An exposed tyrosine at the start of a helix anchors this site on the transcriptional regulatory protein SrrA from Eubacteriales. The binder is an antibody Fv. Every structure and binding outcome here comes from computer prediction, with nothing measured.

Target, possibly a single domain of the protein: MDLSYKEFELLAYFIENRGIALSREKILNNVWNYDYSGDARTIDTHVKKLRSKMGQKDDLIKTIWGMGYKFEVG

Starting design: VH: QITLKESGPTLVKPTQTLTLTCTVSGFSLTSAYIHWIRQPPGKALEWLGVIASSGLTHYNAAFMSRLTITKDNSKNQVVLTMNNMDPVDTATYYCARGMITDQDLNYWGQGTLVTVSS VL: DIQMTQSPSSLSASVGDRVTITCKASQDIGNYLAWYQQKPGKAPKLLIYDATKRSTGVPDRFSGSGYGTDFTFTISSLQPEDIATYFCQQIYMVNLTFGQGTKLEIK

Numbering runs sequentially along each chain and follows no antibody scheme. Binder residues are labelled heavy or light, and all others belong to the target.

At the outset that tyrosine, Tyr5, hydrogen-bonds to heavy His35 and sits among heavy Tyr33 and the light CDR3 residues. Further along the helix, Phe8, Leu11, Ala12 and Ile15 form a nonpolar patch under heavy CDR2, bordered by Glu9 and Glu16.

Step 1 changes heavy serine 31 to threonine, heavy threonine 101 to glycine and light isoleucine 91 to serine. Heavy Ser31 has no lasting contact, heavy Thr101 rests on Asn33, and light Ile91 on Tyr5. In this variant, predicted recognition of the target is better, and it becomes the running best. The heavy Gly101 backbone hydrogen-bonds to Glu9, as does heavy Gln103, which also meets Tyr5. Light Ser91 only grazes Tyr5, and heavy Thr31 stays clear. Glycine may let heavy CDR3 settle differently, though its effect is not isolated.

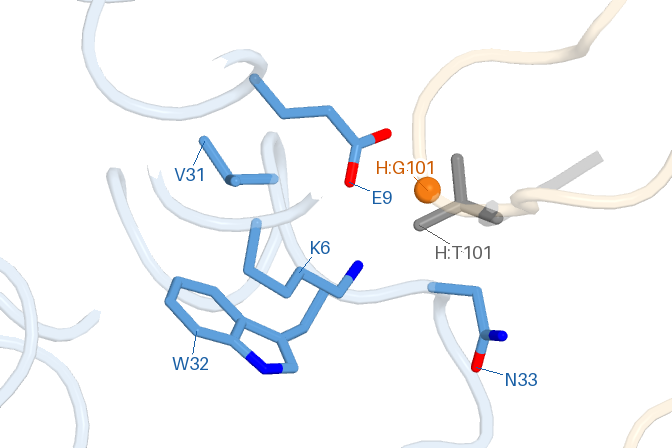
Heavy threonine 101 to glycine near Glu9 and Asn33, with the old side chain gray, the new residue orange and the target blue. Only one of the repeated predictions is pictured each time, with dashes for its possible hydrogen bonds; the discussion ignores those that don't recur across predictions.

Step 2 changes heavy serine 54 to tryptophan, heavy methionine 99 to asparagine and light tyrosine 32 to glutamate. The serine lies against Ala12 and Glu16, the methionine brushes Glu9, and the tyrosine brushes Lys6. Adding these substitutions should make predicted binding far weaker. No reliable complex emerges, so crowding of the helix by tryptophan is only a guess.

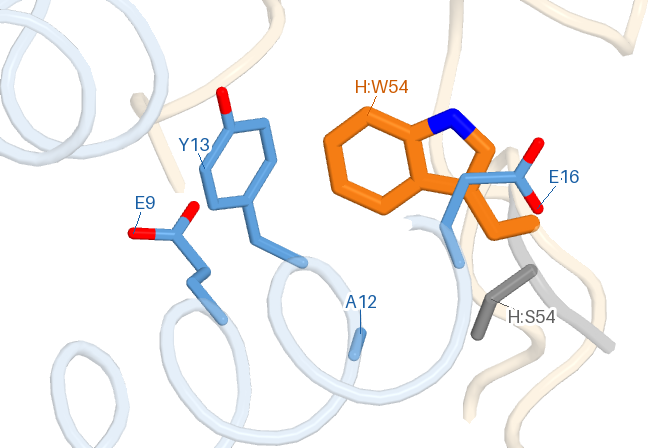
Heavy serine 54 to tryptophan, beside Ala12, Tyr13 and Glu16.

Step 3 changes heavy tyrosine 33 to glutamate, heavy isoleucine 100 to proline and light tyrosine 32 to methionine. Heavy Tyr33 spans Tyr5, Phe8 and Glu9, while heavy Ile100 skims Glu9 and Asn30, and light Tyr32 skims Lys6. Honestly, the modelled mutant looks like a long step backward. Its placement is uncertain, but trading an aromatic ring for a negative charge beside Glu9 is a plausible cost.

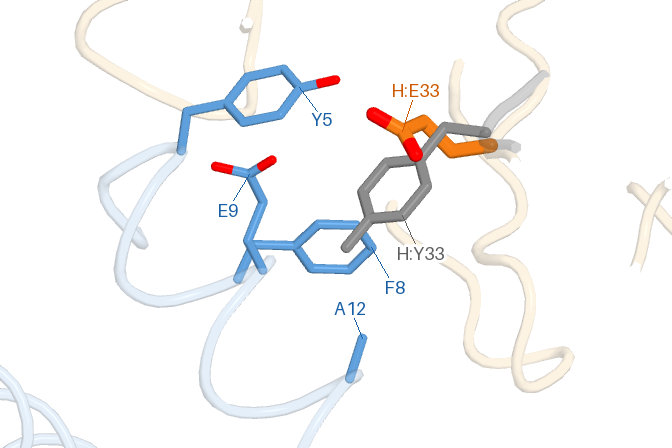
Heavy tyrosine 33 to glutamate, overlaid on the earlier pose with Tyr5, Phe8 and Glu9.

Step 4 changes heavy glycine 98 to isoleucine and light valine 94 to alanine. The glycine has no regular contact; the valine touches Leu3, Tyr5 and Phe8 and shares a backbone hydrogen bond with Leu3. Computed recognition is better in this variant, and both substitutions carry forward. Light Ala94 gives up only Phe8, and heavy Ile98 stays off the target. Heavy Ser53 gains a hydrogen bond to Glu16, while heavy Gly101 loses its bond to Glu9. Heavy Ile100 takes over from heavy Tyr33 and heavy Gln103 against Tyr5. The benefit may come from the loops resettling, and neither substitution can claim it alone.

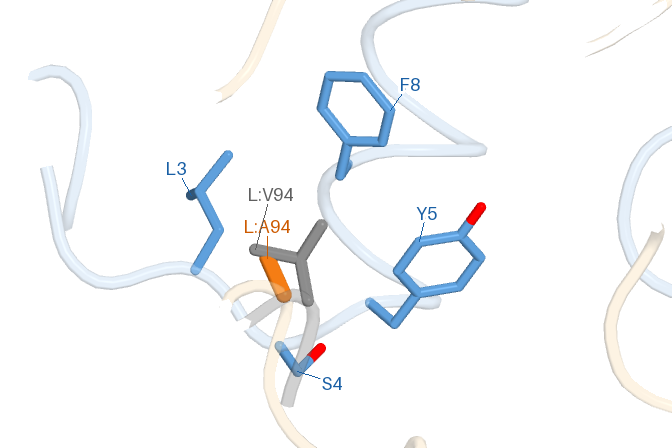
Light valine 94 to alanine, with Leu3, Tyr5 and Phe8.

Step 5 changes heavy isoleucine 100 to valine, light tyrosine 92 to valine and light alanine 94 to threonine. The isoleucine leans on Tyr5, the tyrosine bonds backbone to backbone with Tyr5, and the alanine holds Leu3 and Tyr5. Together these are expected to make binding much weaker. The variant finds no dependable pose. Beta-branched side chains might disturb the backbone pairing of light CDR3, although valine was accommodated at light 94 earlier.

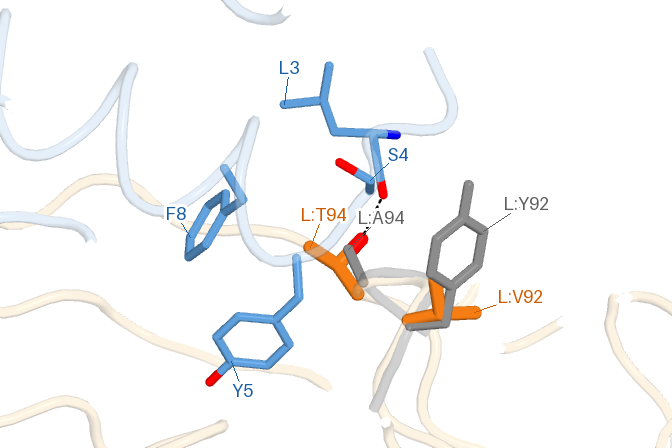
Light alanine 94 to threonine and light tyrosine 92 to valine, along Leu3, Ser4 and Tyr5.

Step 6 changes heavy threonine 30 to tyrosine, heavy serine 54 to phenylalanine and light tyrosine 92 to leucine. The threonine just reaches Glu16, the serine meets Ala12 and Glu16, and light Tyr92 pairs with the Tyr5 backbone. This mutant looks like a step backward in the prediction. Heavy Tyr30 makes no stable contact, heavy Phe54 keeps Glu16 but loses Ala12, and light Leu92 preserves the backbone bond. A large ring at heavy 54 may fit the helix less closely than serine.

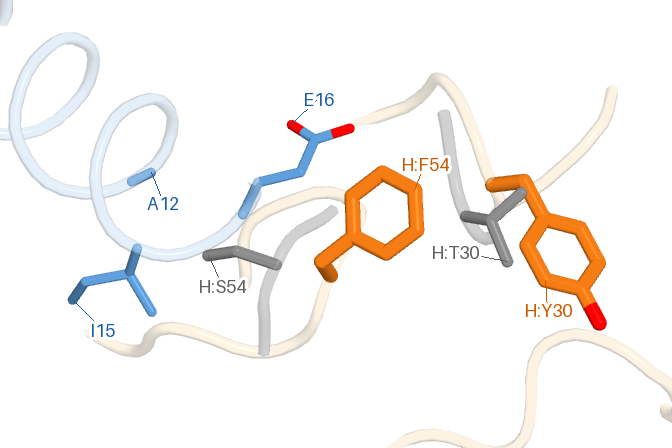
Heavy serine 54 to phenylalanine and heavy threonine 30 to tyrosine, near Ala12, Ile15 and Glu16.

Step 7 changes heavy tyrosine 33 to glycine, heavy serine 53 to leucine and light alanine 94 to valine. The tyrosine covers Phe8 and Glu9, the serine bonds to Glu16, and the alanine meets Leu3 and Tyr5. In this variant, modelled recognition is far poorer. The binder shifts, with heavy Gly33 out of contact and heavy Leu53 against Ala12 and Glu16 without the hydrogen bond. Light Val94 retains the Leu3 backbone bond but rests on Phe8. Removing the ring probably takes away a central support.

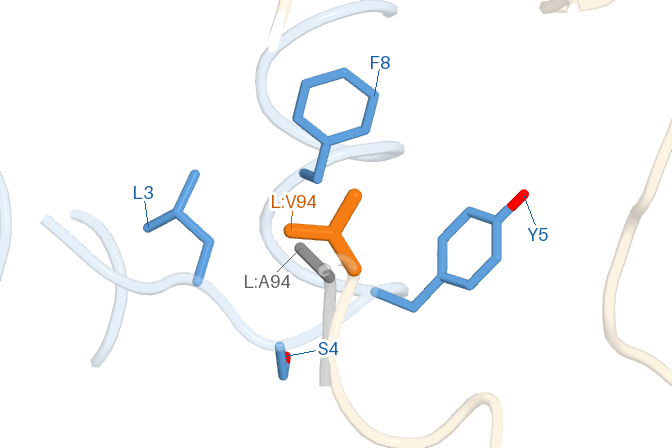
Light alanine 94 to valine, with Leu3, Tyr5 and Phe8.

Step 8 changes heavy serine 53 to tyrosine and heavy histidine 58 to valine. The serine is the hydrogen-bond partner of Glu16, and the histidine flanks Phe8. Adding the pair should weaken predicted binding. Heavy Tyr53 lies on Ala12 and Glu16 and bonds to the Tyr13 backbone, heavy Val58 keeps Phe8, and heavy Ser54 reaches Ile15. The Glu16 bond disappears, however, as does the packing of light Ala94 against Leu3, and these losses may outweigh the gains.

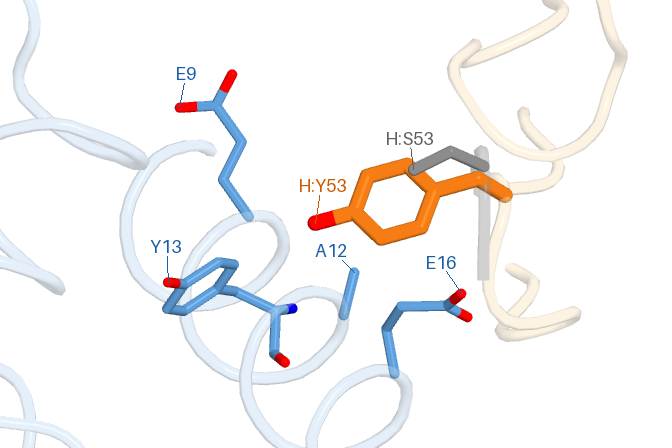
Heavy serine 53 to tyrosine, beside Ala12, Tyr13 and Glu16.

Step 9 changes heavy tyrosine 33 to phenylalanine, heavy alanine 52 to valine and light alanine 94 to leucine. Both heavy residues border Phe8, the tyrosine also meets Glu9, and light Ala94 sits on Leu3 and Tyr5. Honestly, the computed mutant looks like a major setback. It cannot be placed with confidence; enlarging both alanines may overfill the space around Phe8.

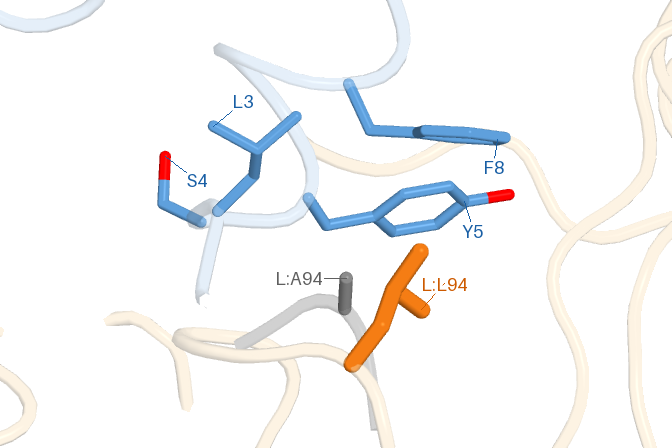
Light alanine 94 to leucine, near Leu3, Tyr5 and Phe8.

Step 10 changes heavy tyrosine 33 to phenylalanine and light methionine 93 to lysine. The tyrosine contacts Phe8 and Glu9, and the methionine runs along Asp2, Leu3 and Ser4. Predicted recognition is much poorer in this variant, with no trustworthy pose to inspect. Either the tyrosine hydroxyl or the methionine's nonpolar packing could matter, and the hydroxyl could also account for step 9.

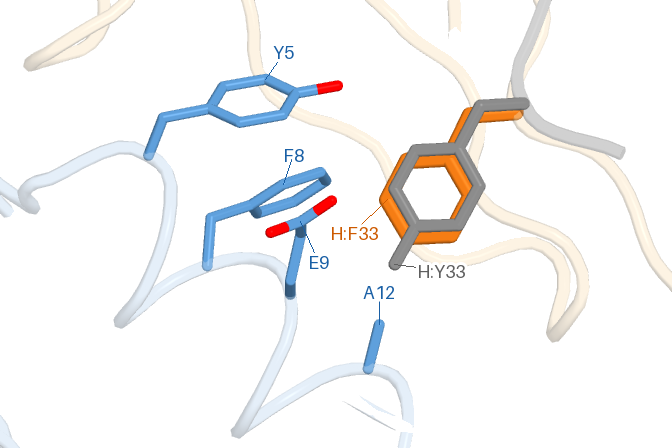
Heavy tyrosine 33 to phenylalanine, superimposed on the earlier pose with Tyr5, Phe8 and Glu9.

Step 11 changes heavy serine 54 to tryptophan, heavy leucine 56 to threonine and heavy aspartate 102 to serine. Heavy Ser54 adjoins Ala12 and Glu16, the leucine covers Phe8, Leu11, Ala12 and Ile15, and the aspartate has no regular partner. These substitutions should make modelled binding far weaker. The complex is unresolved, but threonine seems too short and polar for the patch, and tryptophan at heavy 54 is again suspect.

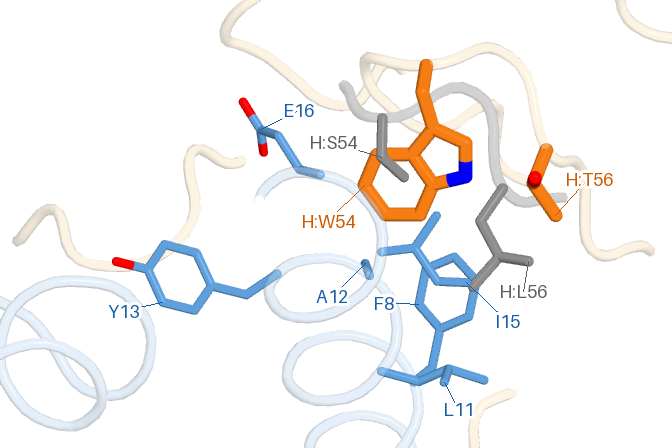
Heavy serine 54 to tryptophan and heavy leucine 56 to threonine, with Phe8, Leu11, Ala12, Ile15 and Glu16.

Step 12 changes heavy tyrosine 33 to alanine, heavy leucine 56 to glutamine and light leucine 96 to phenylalanine. The old residues touch, respectively, Phe8 and Glu9, the nonpolar patch, and Tyr5. As predicted, its binding mode aside, this mutant looks like a large step backward. No convincing arrangement appears, perhaps because the packing around Tyr5 and Phe8 is disturbed at once.

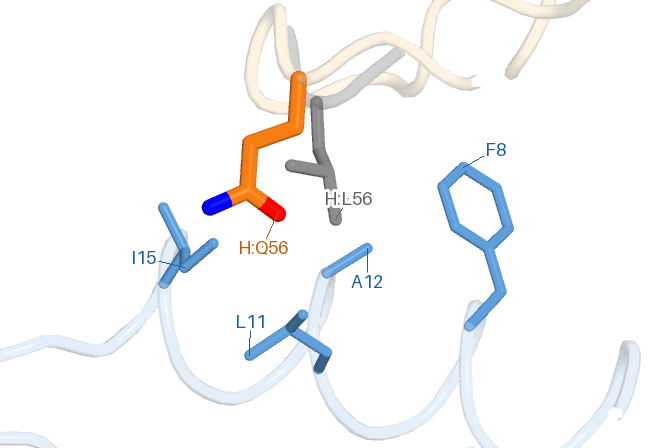
Heavy leucine 56 to glutamine, set onto the earlier pose with Phe8, Leu11, Ala12 and Ile15.

Step 13 changes heavy valine 50 to alanine and light tyrosine 32 to arginine. The valine supports Phe8, and the tyrosine lightly contacts Lys6. In this variant, computed recognition is poorer. Heavy Ala50 still meets Phe8, light Ala94 now does too, and heavy His58 reaches Leu3. Light Arg32 has no settled contact, and heavy Ser53 loses its Glu16 bond. Thinner packing under Phe8 or a positive charge near Lys6 could be responsible.

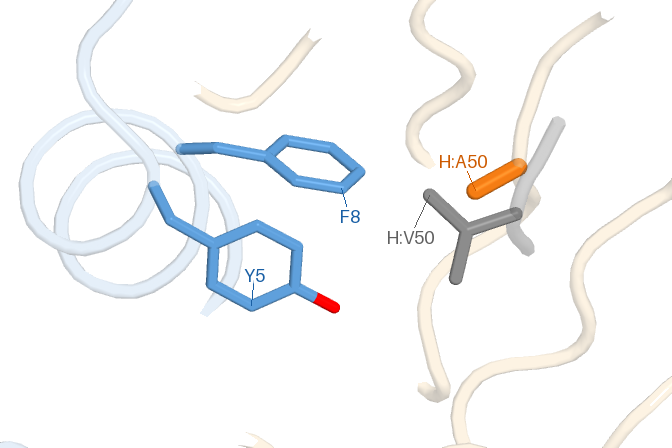
Heavy valine 50 to alanine, next to Tyr5 and Phe8.

Step 14 changes heavy alanine 52 to phenylalanine, heavy leucine 56 to tryptophan and light tyrosine 92 to isoleucine. The alanine abuts Phe8, the leucine spans the nonpolar patch, and the tyrosine pairs with the Tyr5 backbone. Adding these is expected to weaken binding greatly. The pose is too uncertain to read, though large rings probably lack room where heavy CDR2 already hugs the helix.

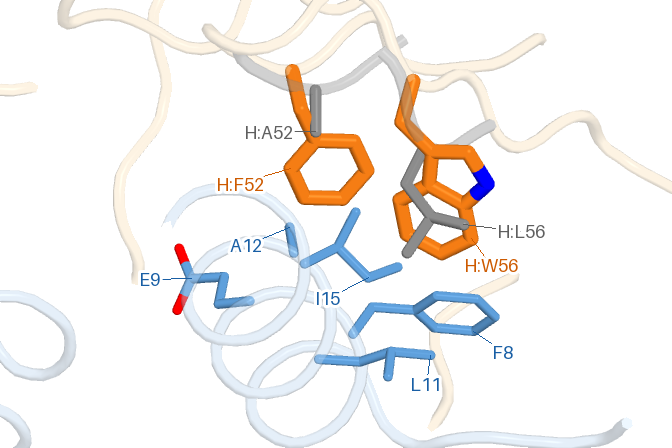
Heavy leucine 56 to tryptophan and heavy alanine 52 to phenylalanine, facing Phe8, Leu11, Ala12 and Ile15.

Step 15 changes heavy histidine 58 to tyrosine, heavy aspartate 102 to glutamine and light glycine 30 to glutamate. Only the histidine has a consistent contact, with Phe8. Honestly, the modelled mutant looks like an improvement, and all three substitutions are kept. Heavy Tyr58 retains Phe8, adds Leu3, and hydrogen-bonds to the backbone of Met1 and Leu3. Heavy Tyr33 regains Tyr5, heavy Gln102 grazes Asn33, and light Glu30 stays clear. Tyrosine's longer reach and hydroxyl offer the likeliest explanation, though it is not tested alone.

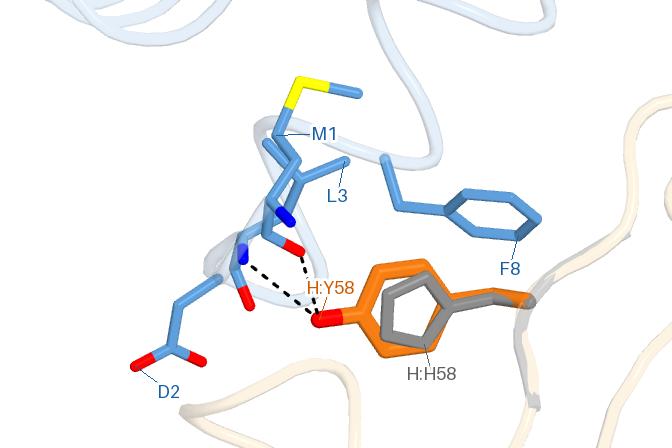
Heavy histidine 58 to tyrosine, with Met1, Asp2, Leu3 and Phe8.

The overall best combines steps 1, 4 and 15. It carries heavy Thr31, Tyr58, Ile98, Gly101 and Gln102, with light Glu30, Ser91 and Ala94. Its predicted binding is far better than that of the starting design, with moderate confidence in the interface.

Final design: VH: QITLKESGPTLVKPTQTLTLTCTVSGFSLTTAYIHWIRQPPGKALEWLGVIASSGLTYYNAAFMSRLTITKDNSKNQVVLTMNNMDPVDTATYYCARIMIGQQDLNYWGQGTLVTVSS VL: DIQMTQSPSSLSASVGDRVTITCKASQDIENYLAWYQQKPGKAPKLLIYDATKRSTGVPDRFSGSGYGTDFTFTISSLQPEDIATYFCQQSYMANLTFGQGTKLEIK

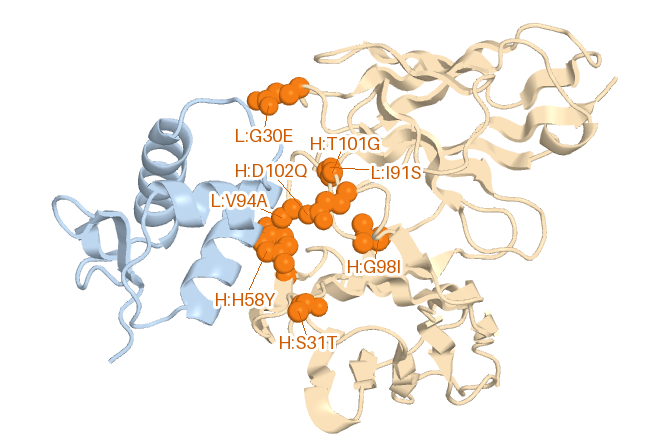
The whole final complex, with the target pale blue, the binder pale orange and side chains that differ from the start as orange spheres.

The predictions favor a binder that encloses Tyr5 and Phe8. Heavy His35 supplies a hydrogen bond to Tyr5, heavy Ile100 and light Leu96 give it nonpolar walls, and heavy Tyr33 bridges both rings and Glu9. Around Phe8 and the adjoining patch, the preferred side chains are small to medium aliphatic ones: heavy Val50, Ala52 and Leu56.

At the edges, they favor small polar residues at heavy 53 and 54, which bond to Glu16 and the Ala12 backbone, and tyrosine at heavy 58 to reach the target's N-terminal backbone. Light CDR3 holds the same segment through backbone bonds from light Tyr92 and a compact light Ala94, with light Met93 lying alongside.

They disfavor variants that replace heavy Tyr33, even with phenylalanine, add bulk at heavy 52 to 54, or put a polar or oversized residue at heavy 56. Every substitution was tried in combination, so each preference for a single position remains an inference.